# Nanobody mutations against a RelE/ParE family toxin

The target is a type II toxin-antitoxin system RelE/ParE family toxin from an Anaerolineales bacterium.

Target sequence: MKAKILWLESALQDLEALSAKDIDLILRRVDLLSTFSFMGAPMLFDEWEGYRQLICGNQRVIYQVLEDGKIIEIAYIRHTCQHL

Starting nanobody, numbered sequentially: EVQLLESGGGLVQAGDSLRLSCAASGRIRIILLMGWFRQAPGKEREFVAAIVWLSGSTYYADSVKGRFTISRDNAKNTVYLQMNSLKPEDTAIYYCAAAASFSLSDRADPEQYDYWGQGTQVTVSS

Modelled complex:
Amino acid sequence: MKAKILWLESALQDLEALSAKDIDLILRRVDLLSTFSFMGAPMLFDEWEGYRQLICGNQRVIYQVLEDGKIIEIAYIRHTCQHL
Amino acid sequence: EVQLLESGGGLVQAGDSLRLSCAASGRIRIILLMGWFRQAPGKEREFVAAIVWLSGSTYYADSVKGRFTISRDNAKNTVYLQMNSLKPEDTAIYYCAAAASFSLSDRADPEQYDYWGQGTQVTVSS
């Protein structure tokens, strides 16, 4: 069963600011989440409870697995050096 | 939501070129992928080409590679399909489609697209 990938507007705004190369890498890595929903690591901060991160080069894709694994919700994209 | 309007179809001879346009309006900021599909009478709707809106990366069905080019004009919110070296087997209704939530590996699946135009007829005679 493949999960549906849902992009929140916050993530689309973050994506828009990146280079074409970074956008394409992120889209390819995010595509894998439809099959391997938990491949990203859980986020360790209390304010990020329930979120996971997928590292894509110098960017981290912050997402949640919702609806018992049927939906992958892409919420934010942050540079790996950025404080969370 | 998003509205799509195709134009540029017509009747041409084998070997000719045509350029299709698809103008997007409405809530276009949510669009990640735009594509072209085509449907000949009695056949399933088939993938032709797609473009990632933000990066400009393009994908093509094998049957059109080297002959068709998909492109975009972000200032006009418009996607184009330049069709060169047209063959009678290219005869179909061509549909513009857009996806707001999608899996890149499923870009050729019409069910992944949320918005569709009404289609424009392309007829290629011998």
């Amino acid at each position: 069963m493949k999960a549906k990938i849902l992009w929140l507007e916050s993530a689309l705004q973050d994506l828009e600011a990146l280079s074409a190369k970074d956008i394409d890498l992120i889209l390819r890595r995010v595509d894998l989440l439809s099959t391997f929903s938990f491949m990203g690591a859980p986020m360790l901060f209390d304010e990020w409870e329930g979120y996971r991160q997928l590292i894509c080069g110098n960017q981290r894709v912050i997402y949640q697995v919702l609806e018992d694994g049927k939906i992958i919700e892409i919420a934010y994209i942050r540079h790996t050096c950025q404080h969370l | 939501e998003v509205q799509l309007l195709e134009s540029g179809g017509g009747l041409v001879q084998a070997g000719d070129s045509l350029r299709l346009s698809c103008a997007a309006s409405g809530r276009i900021r949510i669009i990640l992928l735009m594509g072209w599909f085509r449907q000949a009478p009695g056949k399933e709707r088939e993938f032709v080409a797609a473009i990632v809106w933000l990066s400009g990366s393009t994908y093509y069905a094998d049957s059109v590679k080297g002959r068709f080019t998909i492109s975009r004009d972000n200032a006009k919110n418009t996607v184009y399909l330049q069709m060169n070296s047209l063959k009678p087997e290219d005869t179909a209704i061509y549909y513009c489609a857009a996806a707001a939530s999608f899996s890149l590996s499923d870009r050729a699946d019409p069910e992944q697209y949320d918005y569709w135009g009404q289609g424009t007829q392309v007829t290629v005679s011998s």

All structures and binding outcomes here are predictions, with no experimental measurements behind them.

## CDR2 and target Leu27

Trial 1 is V52A, made on the starting nanobody, which is the current lead. Its Val52, in CDR2, rests against Leu27 on a target helix. The variant is predicted to bind worse. Ala52 keeps no stable contact, and the hydrogen bond from nanobody Ser101 to the target's Ile5 backbone also disappears. Alanine is probably too short to reach Leu27.

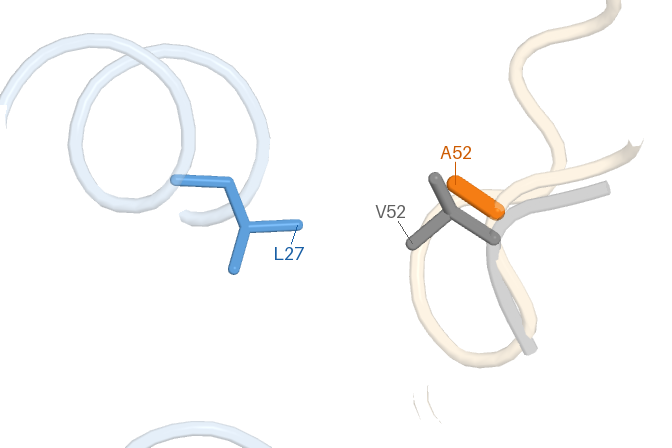
V52A beside target Leu27, with the old side chain gray, the new one orange and target residues blue. These views use one predicted model apiece and draw its polar contacts as dashes; the text goes by what most predictions agree on, which may be fewer bonds.

Trial 2, V52M, puts a longer, flexible side chain in place of the valine touching target Leu27. The target is expected to be bound far worse than by the current lead. The complex cannot be modelled reliably, so there are no contacts to interpret, but methionine may need more room than is available.

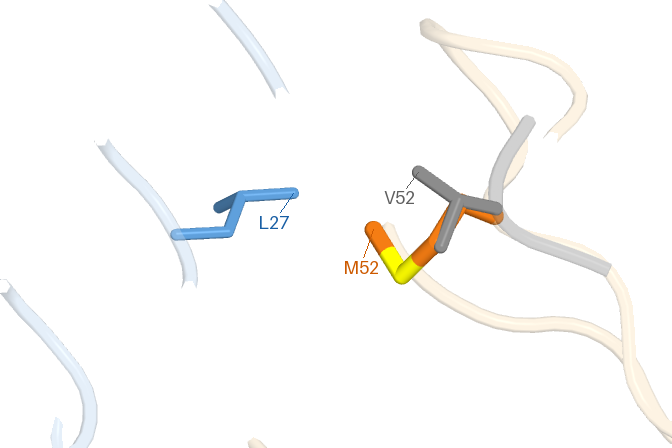
V52M shown with target Leu27.

Trial 3, V52W, brings a large aromatic ring to the same Leu27 contact. Predicted binding suffers badly, and again no trustworthy binding arrangement emerges. Alanine, methionine and tryptophan are all nonpolar, so size and shape seem to matter here beyond hydrophobicity.

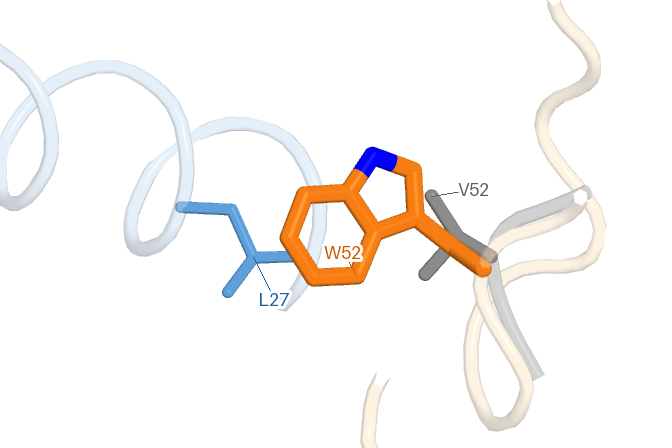
V52W next to target Leu27.

Trial 4 is V52L+D106G, changing both the Leu27 contact and CDR3's Asp106, which forms a salt bridge with target Lys2. With these applied, modelled binding is reduced. Leu52 still meets Leu27, but Gly106 has no lasting contact. Nanobody Arg29 gains a salt bridge to target Glu16, while nanobody Ile30 and Leu104 pick up target Leu12 and Arg28, respectively. These gains evidently don't compensate, and the cost could lie in leucine's fit, the lost charge pair or both.

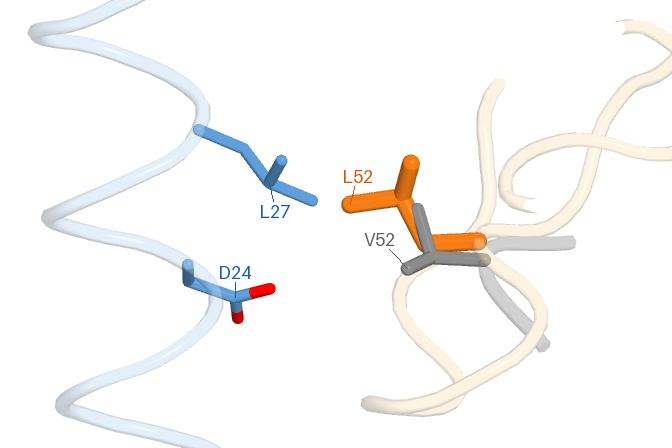
The V52L mutation with target Asp24 and Leu27.

## CDR1 and target Trp7 and Leu12

Trial 5 is L32I. Nanobody Leu32 lies against Trp7 on a target strand and Leu12 on a helix. For this variant, predicted affinity holds steady. Ile32 keeps both partners and also reaches target Leu27, suggesting that either isomer covers this hydrophobic patch adequately. An extra contact need not be a gain, and Leu32 stays.

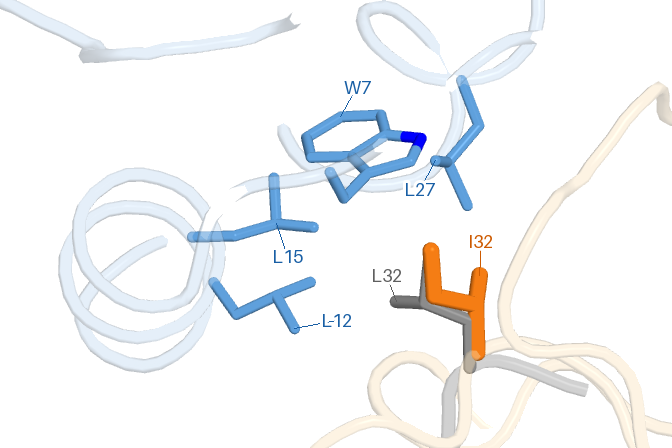
L32I among target Trp7, Leu12, Leu15 and Leu27.

## CDR2 on the helices, CDR3 along the strand

Trial 6 is S55R+S105T. In CDR2, Ser55 sits against target Ala20 and Ile23 and hydrogen-bonds to Asp24. In CDR3, Ser105 hydrogen-bonds to target Lys2 and Asp31. The variant is predicted to bind far worse, and its placement on the target is uncertain. Arginine could pair with Asp24 in principle, but may be too bulky for a spot that fits serine. Threonine's added methyl could also be responsible.

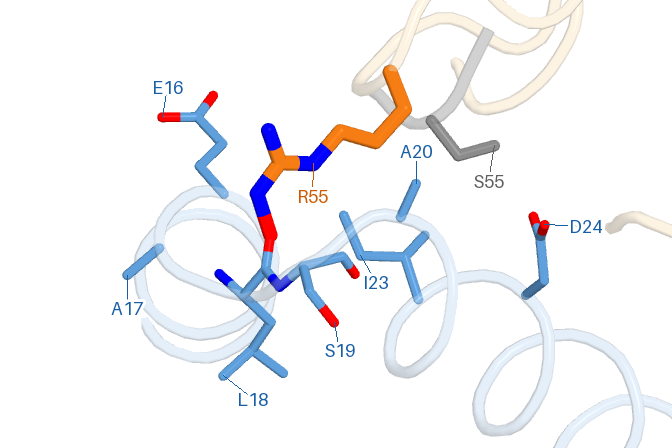
S55R beside the target stretch from Glu16 to Ala20, plus Ile23 and Asp24.

Trial 7, F102G, removes a CDR3 phenyl ring that only grazes target Ile5. Following this mutation, the target is expected to be bound better than by the current lead. Gly102 makes a backbone-to-backbone hydrogen bond with Ile5. Nanobody Ser101 switches its hydrogen bond from the Ile5 backbone to that of target Trp7 and settles against Leu6, while nanobody Leu104 loses its packing against target Asp31.

The likely explanation is that the ring contributed little, and glycine's small size and backbone freedom let the loop lie along the target strand. F102G becomes the current lead.

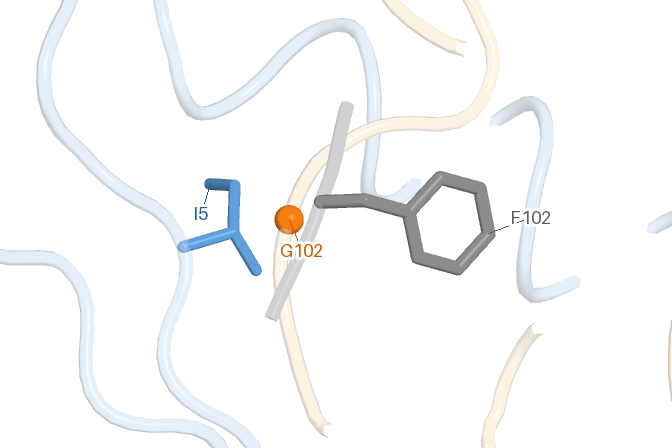
F102G next to target Ile5.

Trial 8 is L54V+S101I. CDR2's Leu54 touches target Leu15 and Glu16, and Ser101 has its new contacts with Leu6 and the Trp7 backbone. Predicted binding suffers heavily. Val54 retains both partners and adds target Ile23, whereas Ile101 keeps Leu6 but loses the hydrogen bond. That makes the missing serine hydroxyl my main suspect, though valine's share can't be separated out.

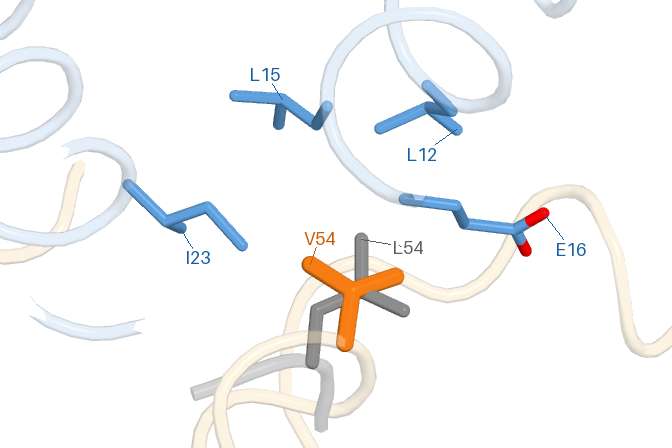
The L54V mutation with target Leu12, Leu15, Glu16 and Ile23.

Trial 9 is S103Y+S105P, both in CDR3. In the current lead, Ser103 only brushes target Ile5 and Asp31, and the Ser105 backbone hydrogen-bonds to Asp31. With these mutations applied, computed binding is sharply reduced, and no dependable model of the complex results. Proline has no backbone NH to offer a carboxylate, and tyrosine may crowd the loop. Either could be enough.

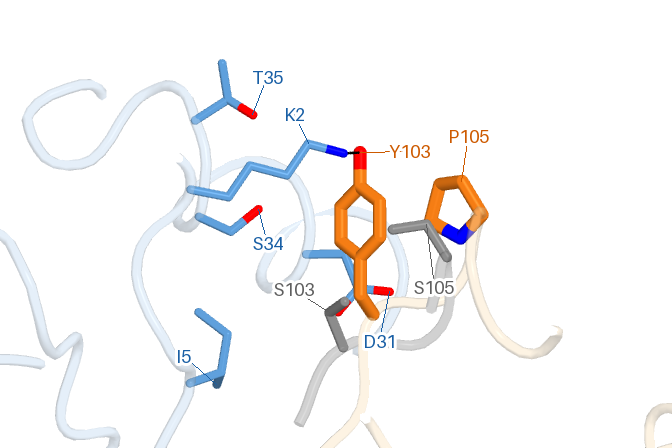
S103Y+S105P with target Lys2, Ile5, Asp31, Ser34 and Thr35.

Trial 10 is S101N+L104R. It changes the nanobody serine that meets target Leu6 and the Trp7 backbone, and the leucine whose backbone bonds to target Asp31. Predicted affinity declines steeply, with the nanobody's position left unresolved. Asparagine can hydrogen-bond, but perhaps not at serine's short reach. Arginine may also disturb the loop, and a nearby acid offers no assured reward when the existing bond comes from the backbone.

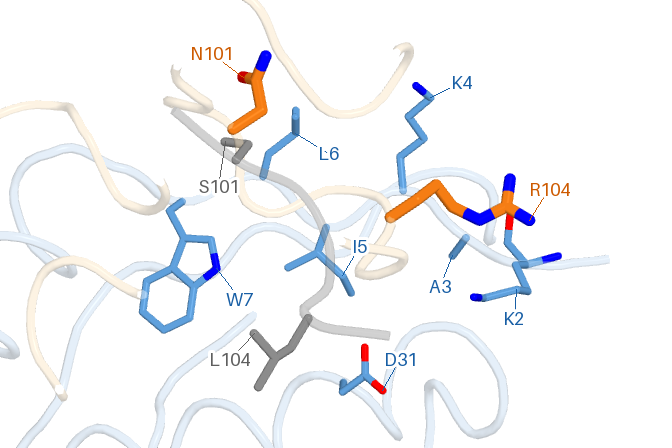
S101N+L104R laid onto the earlier design's pose, with target Lys2 through Trp7 and Asp31.

## Around target Glu9 and Glu16

Trial 11 is R29S+L54A. CDR1's Arg29 makes only glancing contact with target Leu12 and Glu16, while Leu54 leans on Leu15 and Glu16. The variant is predicted to bind better. Ser29 hydrogen-bonds to target Glu9, and Ala54 lies against Glu16 and Ile23. Plausibly, a short polar group with a definite partner is worth more than a loosely engaged arginine, and alanine lets CDR2 sit comfortably on the helices. The credit belongs to the pair, which joins F102G in the current lead.

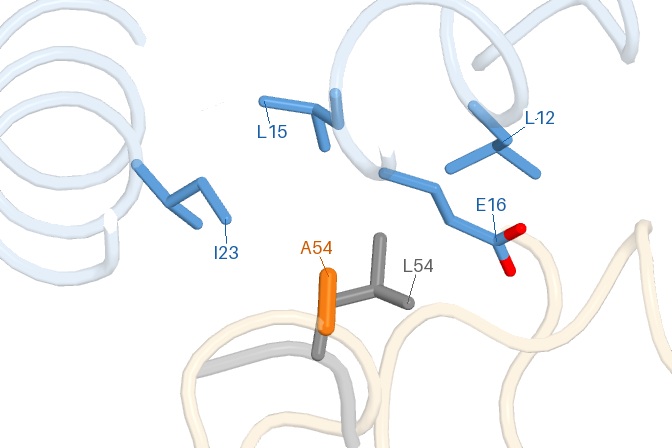
The L54A mutation with target Leu12, Leu15, Glu16 and Ile23.

Trial 12, A54L+S55H, reverts the alanine touching target Glu16 and Ile23, and replaces the serine that touches Ala20 and Ile23 and bonds to Asp24. The target is expected to be bound far worse than by the current lead.

Leu54 returns to Leu15 and Glu16, and His55 presses against serine's partners without the hydrogen bond. Nanobody Ser57 also loses its bond to Asp24, and nanobody Leu32 and Gly102 lose their hold on target Trp7. Fresh hydrogen bonds from nanobody Ser103 and Ser105 to target Asp31, and from Ser105 to Lys2, don't make up for this. Earlier leads tolerated Leu54, so I suspect histidine's bulk shifts the interface, although it isn't tested alone.

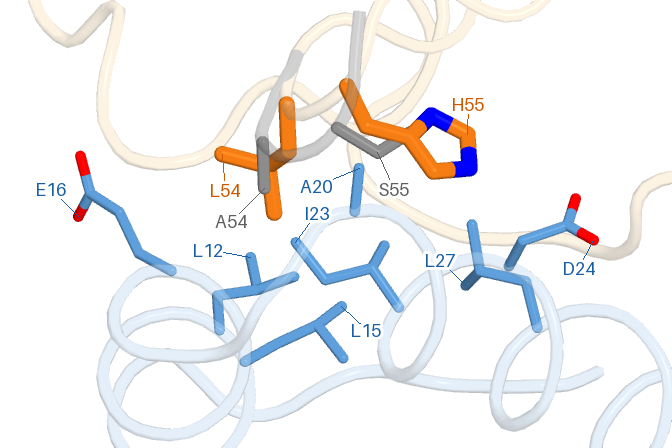
A54L+S55H with target Leu12, Leu15, Glu16, Ala20, Ile23, Asp24 and Leu27.

Trial 13 is S29K+L104K, replacing the serine bonded to target Glu9 and the leucine whose backbone bonds to target Asp31. Predicted binding suffers greatly, and the model finds no convincing way to seat the nanobody. Position 29 has already accommodated a long cation, arginine, whereas both variants with a positive charge at 104 fare badly. That points tentatively to 104, though each carries a second mutation.

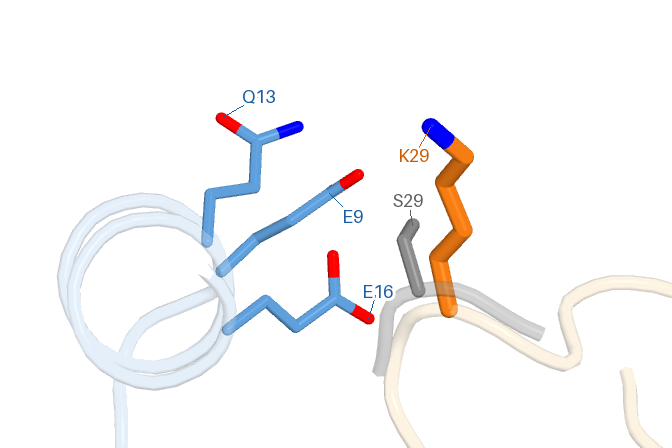
The S29K mutation near target Glu9, Gln13 and Glu16.

Trial 14, S29H, changes only the serine bonded to target Glu9. With it applied, modelled binding is maintained. His29 keeps the hydrogen bond and also lies against Glu9, and nanobody Ser103 and Ser105 gain bonds to target Asp31. The position apparently has room for a larger hydrogen-bond donor, with no clear benefit. Ser29 stays.

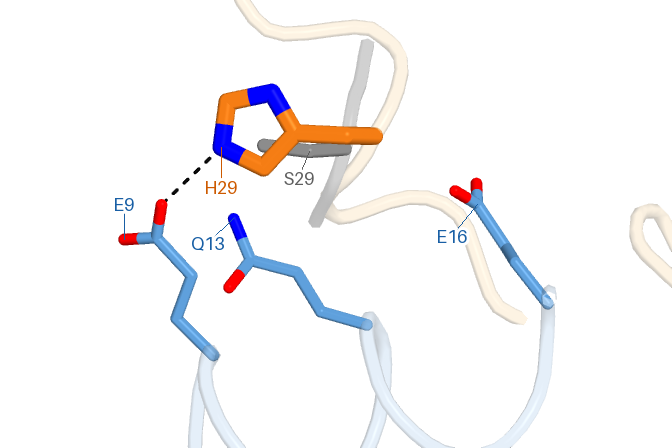
S29H near target Glu9, Gln13 and Glu16.

## The target's N-terminal region and Asp24

Trial 15 is G102E+D106G. The nanobody's Gly102 backbone now hydrogen-bonds to both target Ile5 and Trp7, and Asp106 pairs with target Lys2. Predicted affinity declines substantially. Glu102 merely skims target Lys4, Ile5 and Trp7, Gly106 has no consistent partner, and nanobody Ser101 loses its bond to Trp7. Nanobody Leu32 gains target Leu27, and Ser103 and Ser105 gain bonds to Asp31, without rescuing the variant.

As with phenylalanine, a side chain at 102 seems to hinder backbone pairing with the strand. The lost salt bridge may add to the cost.

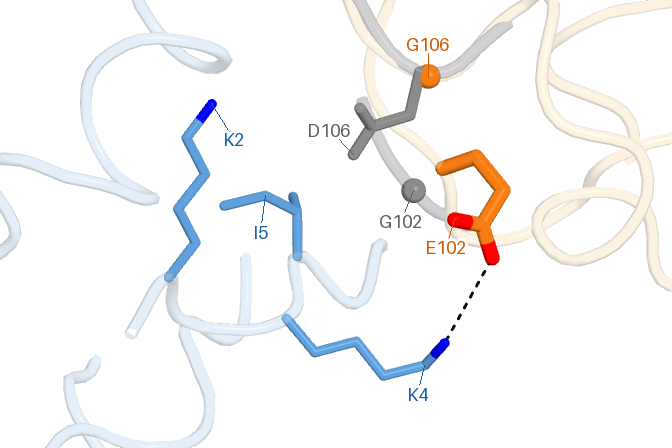
G102E+D106G with target Lys2, Lys4 and Ile5.

Trial 16, S57N, changes a CDR2 serine that hydrogen-bonds to target Asp24. The variant is predicted to bind about equally well. Asn57 preserves that bond, although nanobody Ser55 loses its own and Ala54 slips away from target Ile23. The contacts don't fully explain the tie, but the amide seems a workable substitute for the hydroxyl. Ser57 stays.

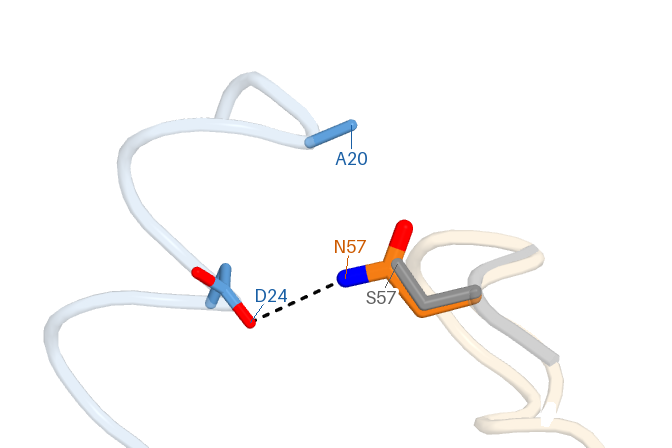
S57N with target Ala20 and Asp24.

Trial 17, D106E, lengthens the nanobody acid paired with target Lys2. The target is expected to be bound as well as by the current lead. Glu106 keeps the salt bridge, probably because a flexible lysine can adjust to the extra methylene. Asp106 stays.

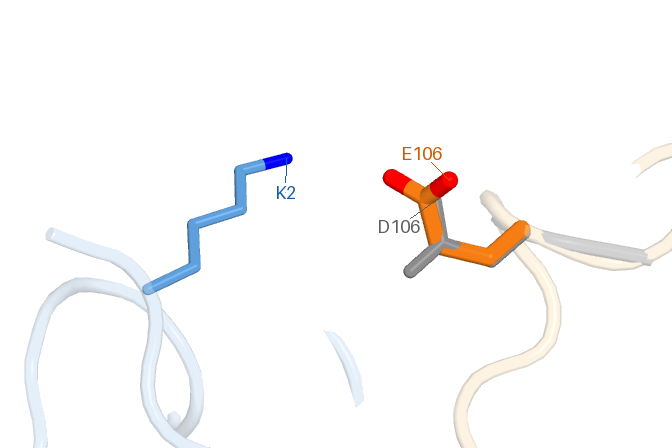
D106E next to target Lys2.

## What the target wants from a binder

The best design overall carries R29S+L54A+F102G. It is predicted to bind far better than the starting nanobody, and its interface is modelled with confidence.

Final sequence: EVQLLESGGGLVQAGDSLRLSCAASGRISIILLMGWFRQAPGKEREFVAAIVWASGSTYYADSVKGRFTISRDNAKNTVYLQMNSLKPEDTAIYYCAAAASGSLSDRADPEQYDYWGQGTQVTVSS

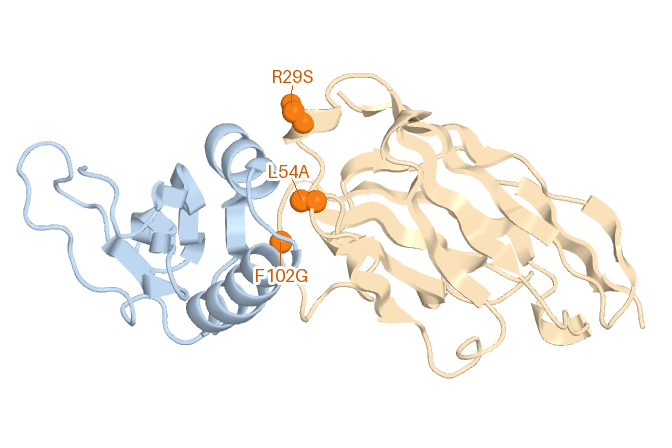
The whole final complex, with the target pale blue, the nanobody pale orange and side chains that differ from the start as orange spheres.

Along the target's Ile5 to Trp7 strand, the predictions favor close backbone contact. That means glycine at nanobody position 102, the only improvement traced to a single mutation, with serine beside it at 101. The backbone of nanobody residues 104 and 105 holds target Asp31, and either aspartate or glutamate at 106 pairs with target Lys2.

On the hydrophobic surface, they favor medium, branched side chains: leucine or isoleucine at nanobody position 32 for target Trp7 and Leu12, and valine at 52 for target Leu27. Alanine at 52 appears too small, and methionine and tryptophan too large.

Around the acidic helix residues, they favor mostly compact side chains. Target Glu9 takes a salt bridge from nanobody Arg27, contact from Ile30, and a hydrogen bond from serine or histidine at 29. Nanobody Ala54 fits against target Glu16 and Ile23, while Ser55 and serine or asparagine at 57 suit target Asp24.

The predictions argue against bulk at nanobody positions 55 and 103, replacing Ser101, positive charge at 104, proline at 105 and losing the acid at 106. Those warnings all come from paired mutations, so each is less certain than the preferences at 52 and 102.